The target was a DUF6894 domain-containing protein from Nitrobacteraceae.

Target sequence: MPIFHFDIADRVRLEDPVGLDCDSEHDARRTADLIARQIAIDLAGDSEPRAVVVVDEAGSEIYHAPVRA

Starting minibinder sequence: MKRYYRAMLQDKKTGKLVGDREDMTLKEVIDFSKELKEKFNLKSVLSATIILKVYENGSDIADVEGKFYFTLELLYEKPVKNQ

Every structure and outcome described here was computed rather than measured.

## Round 1: Arg3→Lys

Arg3, on the binder's first strand, lay against target Asp42 and formed a salt bridge with it. The predicted affinity with Arg3→Lys was a large improvement over the starting design, and this variant became the parent. Lys3 still rested on Asp42, but without the salt bridge, so the contacts did not explain the gain.

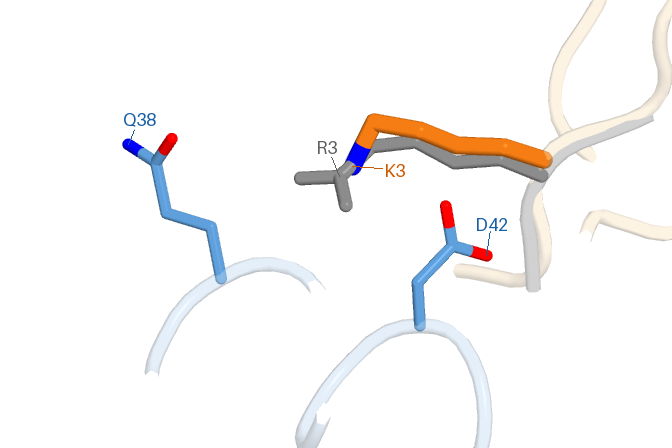
Arg3→Lys beside target Gln38 and Asp42, with the old side chain in gray, the new one in orange and target residues in blue. In every panel, a dashed line is a polar contact in that particular model; the description keeps to bonds found in a majority of the models.

## Round 2: Ser44→Leu

Ser44, in the loop between the binder's helices, sat against target Glu15 and Pro17. The computed verdict on the leucine variant was a badly impaired binder, and the parent stayed. Leu44 kept only the Pro17 contact, and binder Leu46 came away from target Ile8. A bulky side chain here probably kept the loop from settling onto the target.

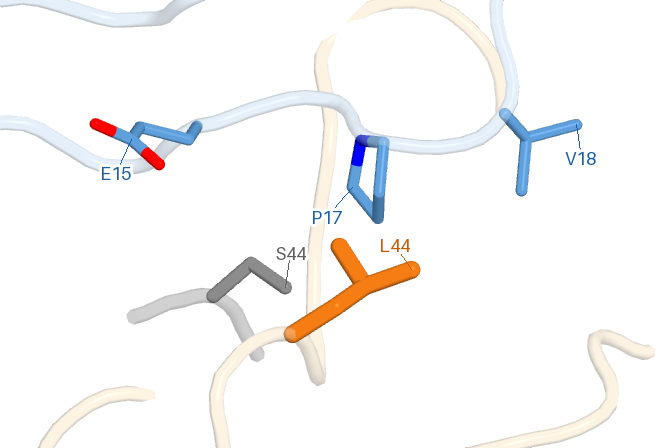
Ser44→Leu with target Glu15, Pro17 and Val18.

## Round 3: Lys2→Glu and Lys27→Glu

Binder Lys2 hydrogen-bonded to the backbone of target Asp42, while Lys27, on the first helix, leaned on target Asp46. With both changed to glutamate, the binder was predicted to hold the target far less firmly, and the pair was dropped.

Glu2 made no lasting contact, Glu27 only grazed target Leu43, Ser47 and Arg50, and binder Lys3 left Asp42. Placing negative charges near two aspartates plausibly caused repulsion, though neither mutation could be singled out.

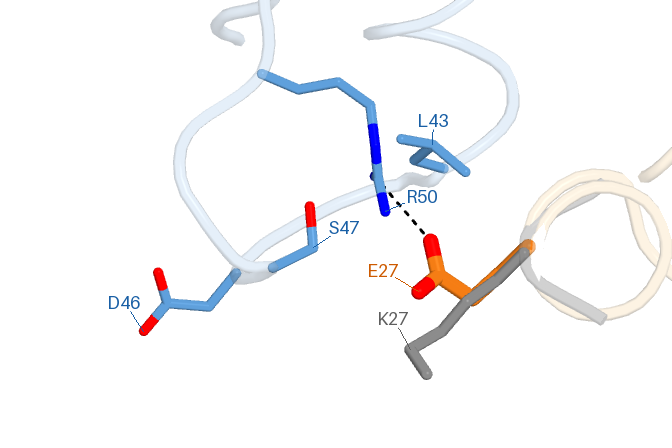
Lys27→Glu with target Leu43, Asp46, Ser47 and Arg50.

## Round 4: Tyr5→Lys and Leu52→Trp

Tyr5, on the binder's first strand, hydrogen-bonded to target Asp42, and Leu52, on its second helix, touched target Ile35. Against this double mutant, the parent was expected to be the better binder and was kept.

Trp52 reached target Leu20 and Leu34 as well as Ile35, but Lys5 found no stable partner. Binder Lys2 and Tyr55 also lost their hydrogen bonds to Asp42, and Leu46 left target Ile8. The wider hydrophobic contact apparently could not make up for these losses.

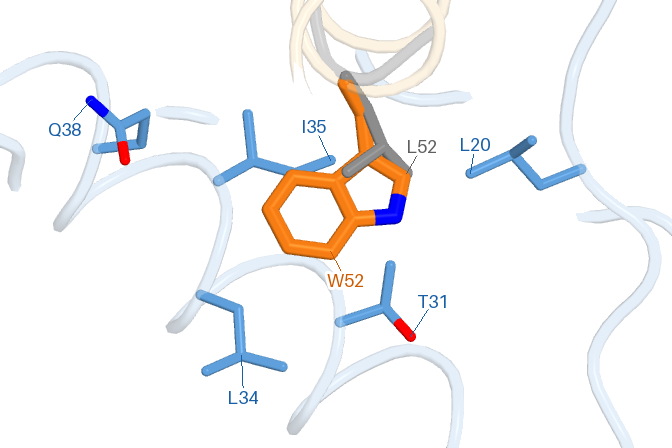
Leu52→Trp with target Leu20, Thr31, Leu34, Ile35 and Gln38.

## Round 5: Lys34→Glu

Lys34, on the binder's first helix, formed a salt bridge with target Asp10 and touched Val12. Reversing its charge seemed to matter little for predicted binding, and the lysine stayed.

Glu34 sat close to the like-charged Asp10, but it paired with target Arg11 and lay against Val12 and Leu14. Binder Lys43 also gained a backbone hydrogen bond to target Glu15, while Ala48 lost contact with target Ile8. This target loop offered partners for either charge, so gains and losses may have cancelled.

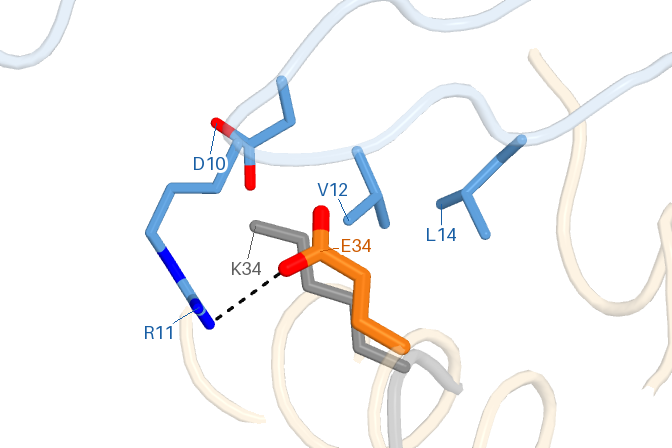
Lys34→Glu with target Asp10, Arg11, Val12 and Leu14.

## Round 6: Tyr5→Lys and Lys53→Ile

Binder Tyr5, hydrogen-bonded to target Asp42, was now replaced along with Lys53, a second-helix residue that brushed target Val18 and Leu20. Predicted affinity declined steeply from the parent, and neither mutation was kept.

Neither new side chain engaged the target consistently. Binder Lys3 gained a salt bridge to Asp42, but Lys2 and Tyr55 again lost their hydrogen bonds there, and Leu46 left target Ile8. The same losses in both Tyr5→Lys variants cast suspicion on that mutation, although it was not tested alone.

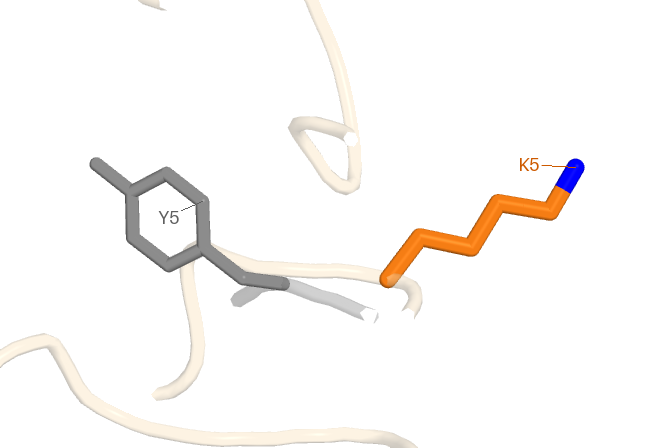
Tyr5→Lys, with the old binder laid onto the new pose and no target residue near enough to draw.

## Round 7: Ile61→Glu

Ile61, on the binder's third strand, had no persistent contact with the target. The glutamate variant was modelled as an equivalent binder and was not carried forward. Glu61 made no such contact either, which probably explains why so different a side chain had so little effect.

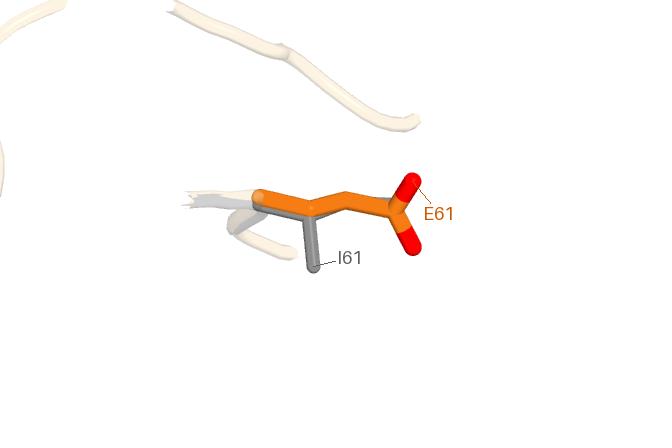
Ile61→Glu, with no target residue close enough to show.

## Round 8: Lys43→Gln

Lys43, in the binder's loop, only skimmed target Arg13 and Glu15. With glutamine there, the binder was predicted to hold the target about as firmly, so the parent stood. Gln43 made a backbone-to-backbone hydrogen bond with Glu15, which requires no particular side chain. Binder Lys34 gained a salt bridge to target Glu48 and Ala48 lost touch with target Ile8, apparently an even trade overall.

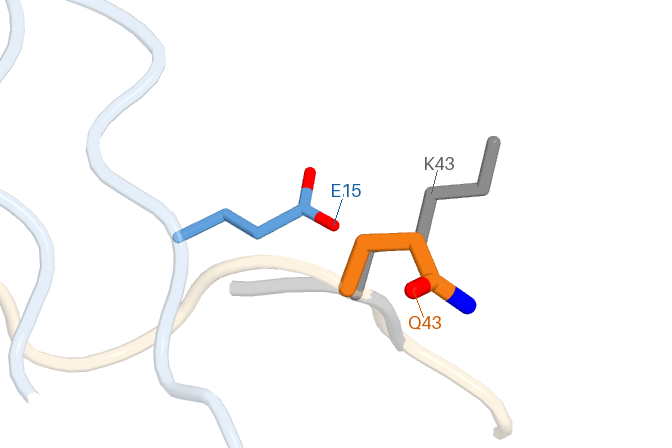
Lys43→Gln with target Glu15.

## Round 9: Ile30→Thr

Ile30, on the binder's first helix, rested against target Arg50. Set beside the threonine variant, the parent was expected to bind far better, and it remained.

Thr30 made only glancing contact with target Leu14. Farther away, binder Leu46 left target Ile8, and Ala48 lost its backbone hydrogen bond to target Phe6. The larger, nonpolar isoleucine may have braced the helix in a position that also seated the loop beyond it.

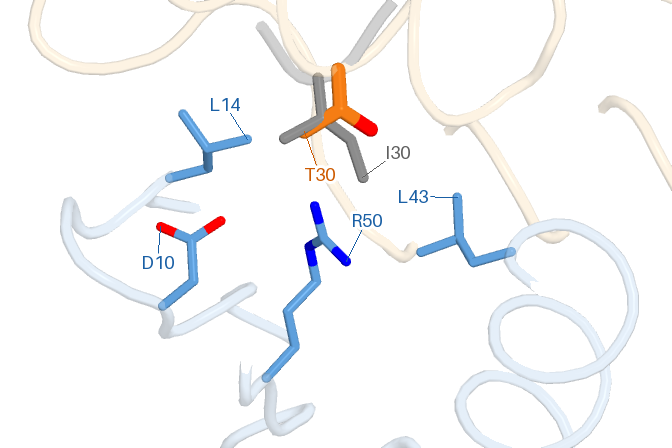
Ile30→Thr with target Asp10, Leu14, Leu43 and Arg50.

## Round 10: Lys37→Thr and Ser47→Thr

Binder Lys37, on the first helix, lightly touched target Arg13 and Leu14, and Ser47, just before the second helix, lay on target Asp16. The two threonines seemed to hurt predicted binding severely and were discarded.

Thr37 had no regular partner, while Thr47 stayed on Asp16. On either side of it, binder Leu46 lost target Ile8, and Ala48 lost both target Val52 and the backbone bond to Phe6. A branched side chain at 47 may have crowded this turn, but Thr37 could have contributed too.

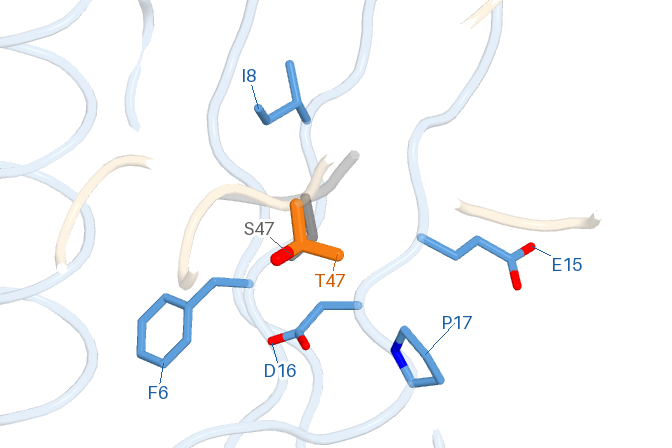
Ser47→Thr with target Phe6, Ile8, Glu15, Asp16 and Pro17.

## Round 11: Ser47→Arg

Binder Ser47, against target Asp16, was next changed alone. Computed affinity with arginine fell far below the parent's, so the serine was retained.

Arg47 formed a salt bridge with Asp16 and reached target Val18, and binder Lys3 gained a salt bridge to target Asp42. However, Ser44 left target Glu15, Leu46 left target Ile8, and the backbone bond from Ala48 to target Phe6 broke again. Close seating of the loop appeared to be worth more than the added charge pairs.

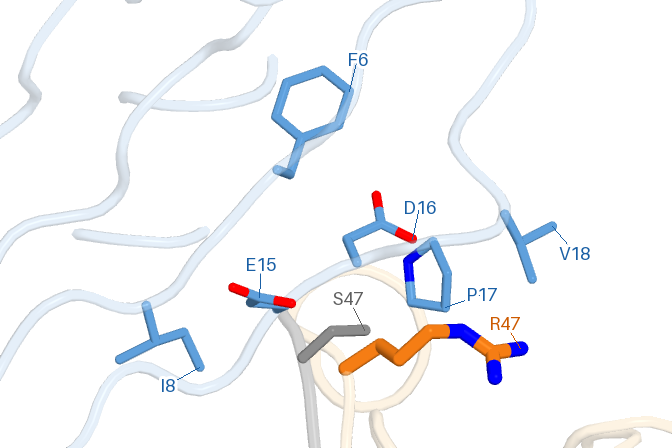
Ser47→Arg with target Phe6, Ile8, Glu15, Asp16, Pro17 and Val18.

## Round 12: Tyr55→Phe

Tyr55, on the binder's second helix, lay against target Gln38 and hydrogen-bonded to Asp42. Phenylalanine removed only its hydroxyl. The prediction was a greatly impaired binder, and the mutation went no further.

Phe55 still touched Gln38 but could not make the hydrogen bond. Binder Lys3 also slipped off Asp42, and Leu46 off target Ile8. So small a chemical change suggested that the hydroxyl's bond to Asp42 helped anchor the interface.

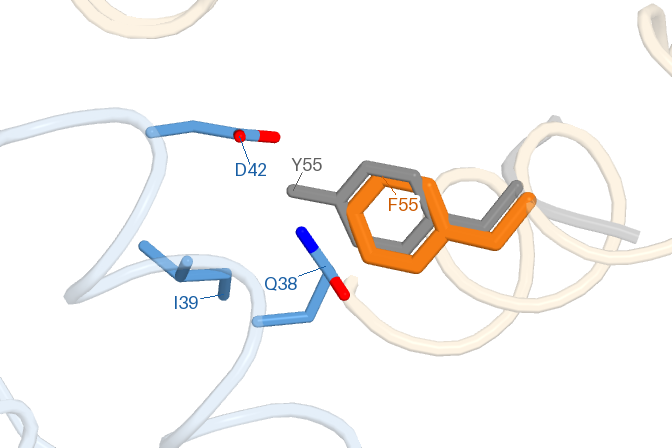
Tyr55→Phe with target Gln38, Ile39 and Asp42.

## Round 13: Leu52→Tyr

Binder Leu52 rested on target Ile35. With tyrosine in its place, the modelled binder held the target about as firmly, and the parent was unchanged. Tyr52 kept Ile35 and added target Leu20, while binder Ala48 lost its own contact with Ile35. The site seemed to have room for a ring without rewarding one.

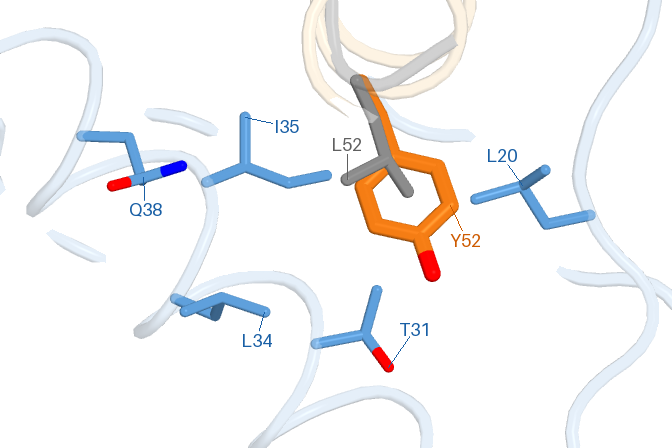
Leu52→Tyr with target Leu20, Thr31, Leu34, Ile35 and Gln38.

## Round 14: Leu52→Phe and Tyr55→Arg

Both binder residues faced the target's helix, Leu52 at Ile35 and Tyr55 at Gln38 and Asp42. The parent was predicted to outperform this double mutant by a wide margin and stayed in place.

Phe52 spread over target Leu20, Thr31 and Ile35. Arg55 touched Gln38 but, despite its charge, did not bond to Asp42, and binder Lys2 and Lys3 lost their hold on that aspartate. Given the single mutations at these two positions, losing Tyr55 was the likelier cause.

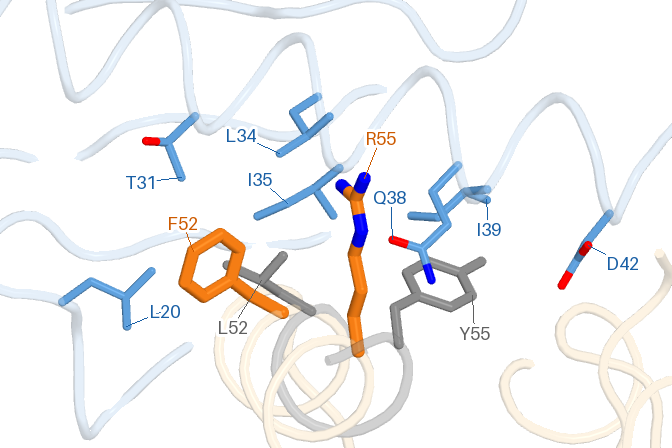
Leu52→Phe and Tyr55→Arg with target Leu20, Thr31, Leu34, Ile35, Gln38, Ile39 and Asp42.

## Round 15: Ala48→Trp

Ala48, at the start of the binder's second helix, nestled among target Phe6, Ile8, Ile35 and Val52, its backbone hydrogen-bonded to that of Phe6. Tryptophan appeared to do great harm to predicted binding and was not adopted.

Trp48 touched the same residues plus target Asp7 and Ile39, but the Phe6 bond gave way to one with the backbone of Asp7. The large ring probably pushed the two main chains out of alignment, giving more contact but a poorer fit.

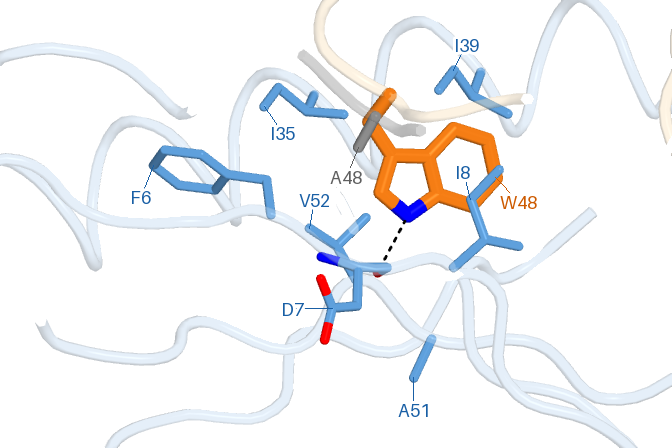
Ala48→Trp with target Phe6, Asp7, Ile8, Ile35, Ile39, Ala51 and Val52.

## Round 16: Lys3→Met and Ile51→Leu

Binder Lys3 leaned on target Asp42, and Ile51, on the second helix, on target Ile39. Predicted affinity for the pair declined from the parent, which was kept. Met3 and Leu51 had the same partners as before, so the contacts offered no explanation. Either the loss of positive charge near Asp42 or the altered branching against Ile39 might have been responsible.

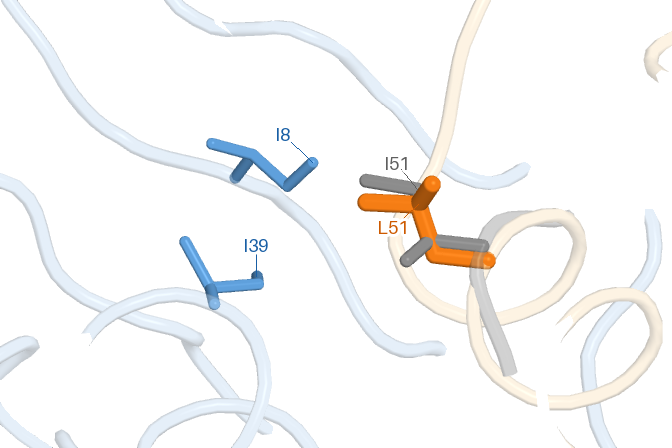
Ile51→Leu with target Ile8 and Ile39.

## Round 17: Ser44→Lys and Ser47→Met

These two binder serines lay along one target loop, Ser44 at Glu15 and Pro17 and Ser47 at Asp16. The computed verdict was a severely impaired binder, and both serines stayed. The variant could not be placed reliably on the target, so there were no new contacts to interpret. The result was consistent with the earlier cost of enlarging either residue.

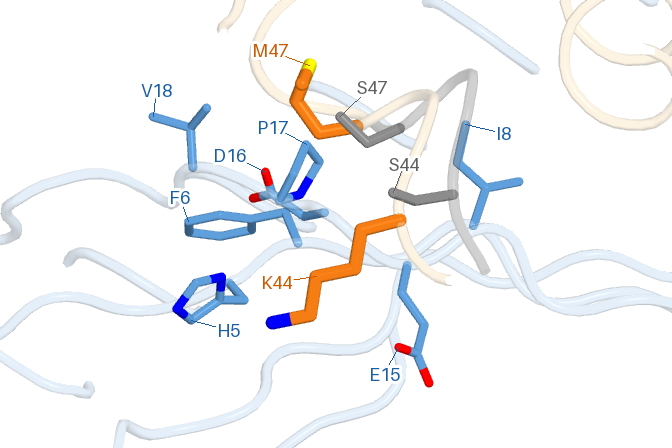
Ser44→Lys and Ser47→Met with target His5, Phe6, Ile8, Glu15, Asp16, Pro17 and Val18.

## Round 18: Asn41→Asp and Ser44→Gly

In the binder's loop, Asn41 had no lasting target contact, while Ser44 touched target Glu15 and Pro17. With both mutations, the binder was predicted to hold the target more firmly, and it became the new parent.

Asp41 likewise had no steady partner, and Gly44 only brushed target Leu14 and Glu15. Nearby, however, binder Ser33 and Lys37 settled onto Leu14, and Lys43 made a backbone hydrogen bond with Glu15, although Ala48 lost target Ile8. Glycine's flexibility may have let the loop lie closer, but its effect could not be separated from that of Asp41.

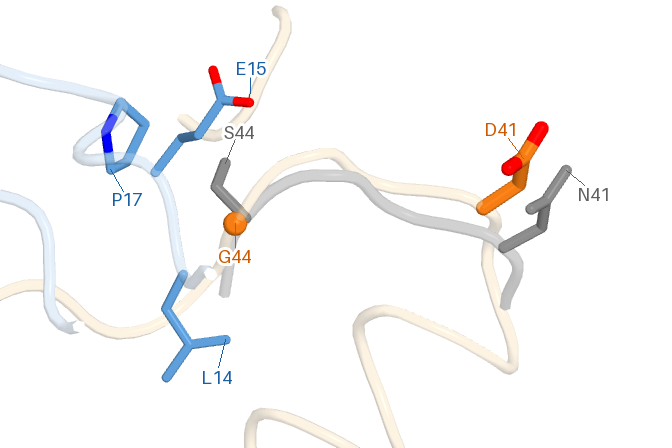
Asn41→Asp and Ser44→Gly with target Leu14, Glu15 and Pro17.

## The final design

The best design carried Arg3→Lys, Asn41→Asp and Ser44→Gly. It was predicted to bind far better than the starting minibinder, and its interface was modelled with confidence.

Final sequence: MKKYYRAMLQDKKTGKLVGDREDMTLKEVIDFSKELKEKFDLKGVLSATIILKVYENGSDIADVEGKFYFTLELLYEKPVKNQ

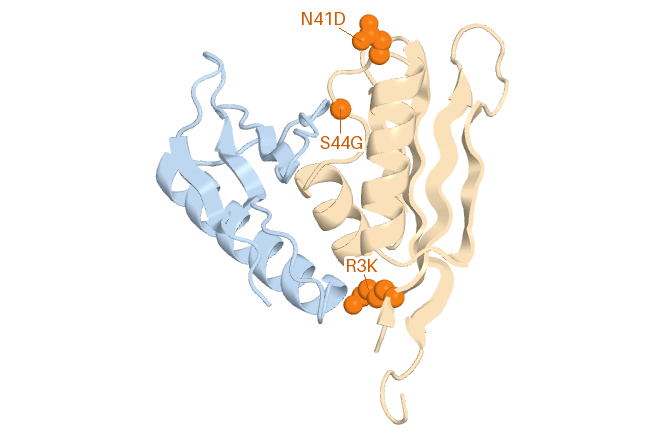
The whole final complex, with the target in pale blue, the binder in pale orange and side chains that differ from the start as orange spheres.

## What this target wants from a binder

The predictions favored surrounding target Asp42 with hydrogen-bond donors and positive charge: binder Tyr5 and Tyr55, Lys2, and lysine rather than arginine at 3, with Lys27 beside target Asp46. The case for the Tyr55 hydroxyl was direct, whereas positions 2, 5 and 27 were changed only in pairs.

They also favored small residues where the main chains approached each other. That meant serine at binder position 44, or glycine together with Asp41; Ser47, which joined Thr49 in hydrogen-bonding to target Asp16; and Ala48, bonded through its backbone to target Phe6. Around these, the best design kept aliphatic side chains: Leu26 and Ile51 on target Ile39, Ile30 on target Leu43 and Arg50, Leu46 on target Ile8, and Leu52 on target Ile35. Binder positions 34, 43, 52 and 61 each tolerated a substitution without predicted gain.

The predictions argued against bulk at 44, 47 or 48, threonine at 30, acids at both 2 and 27, and removing the tyrosines at Asp42. Extra salt bridges or broader contact did not rescue any variant that lost the Phe6 backbone bond or a tyrosine hydrogen bond to Asp42.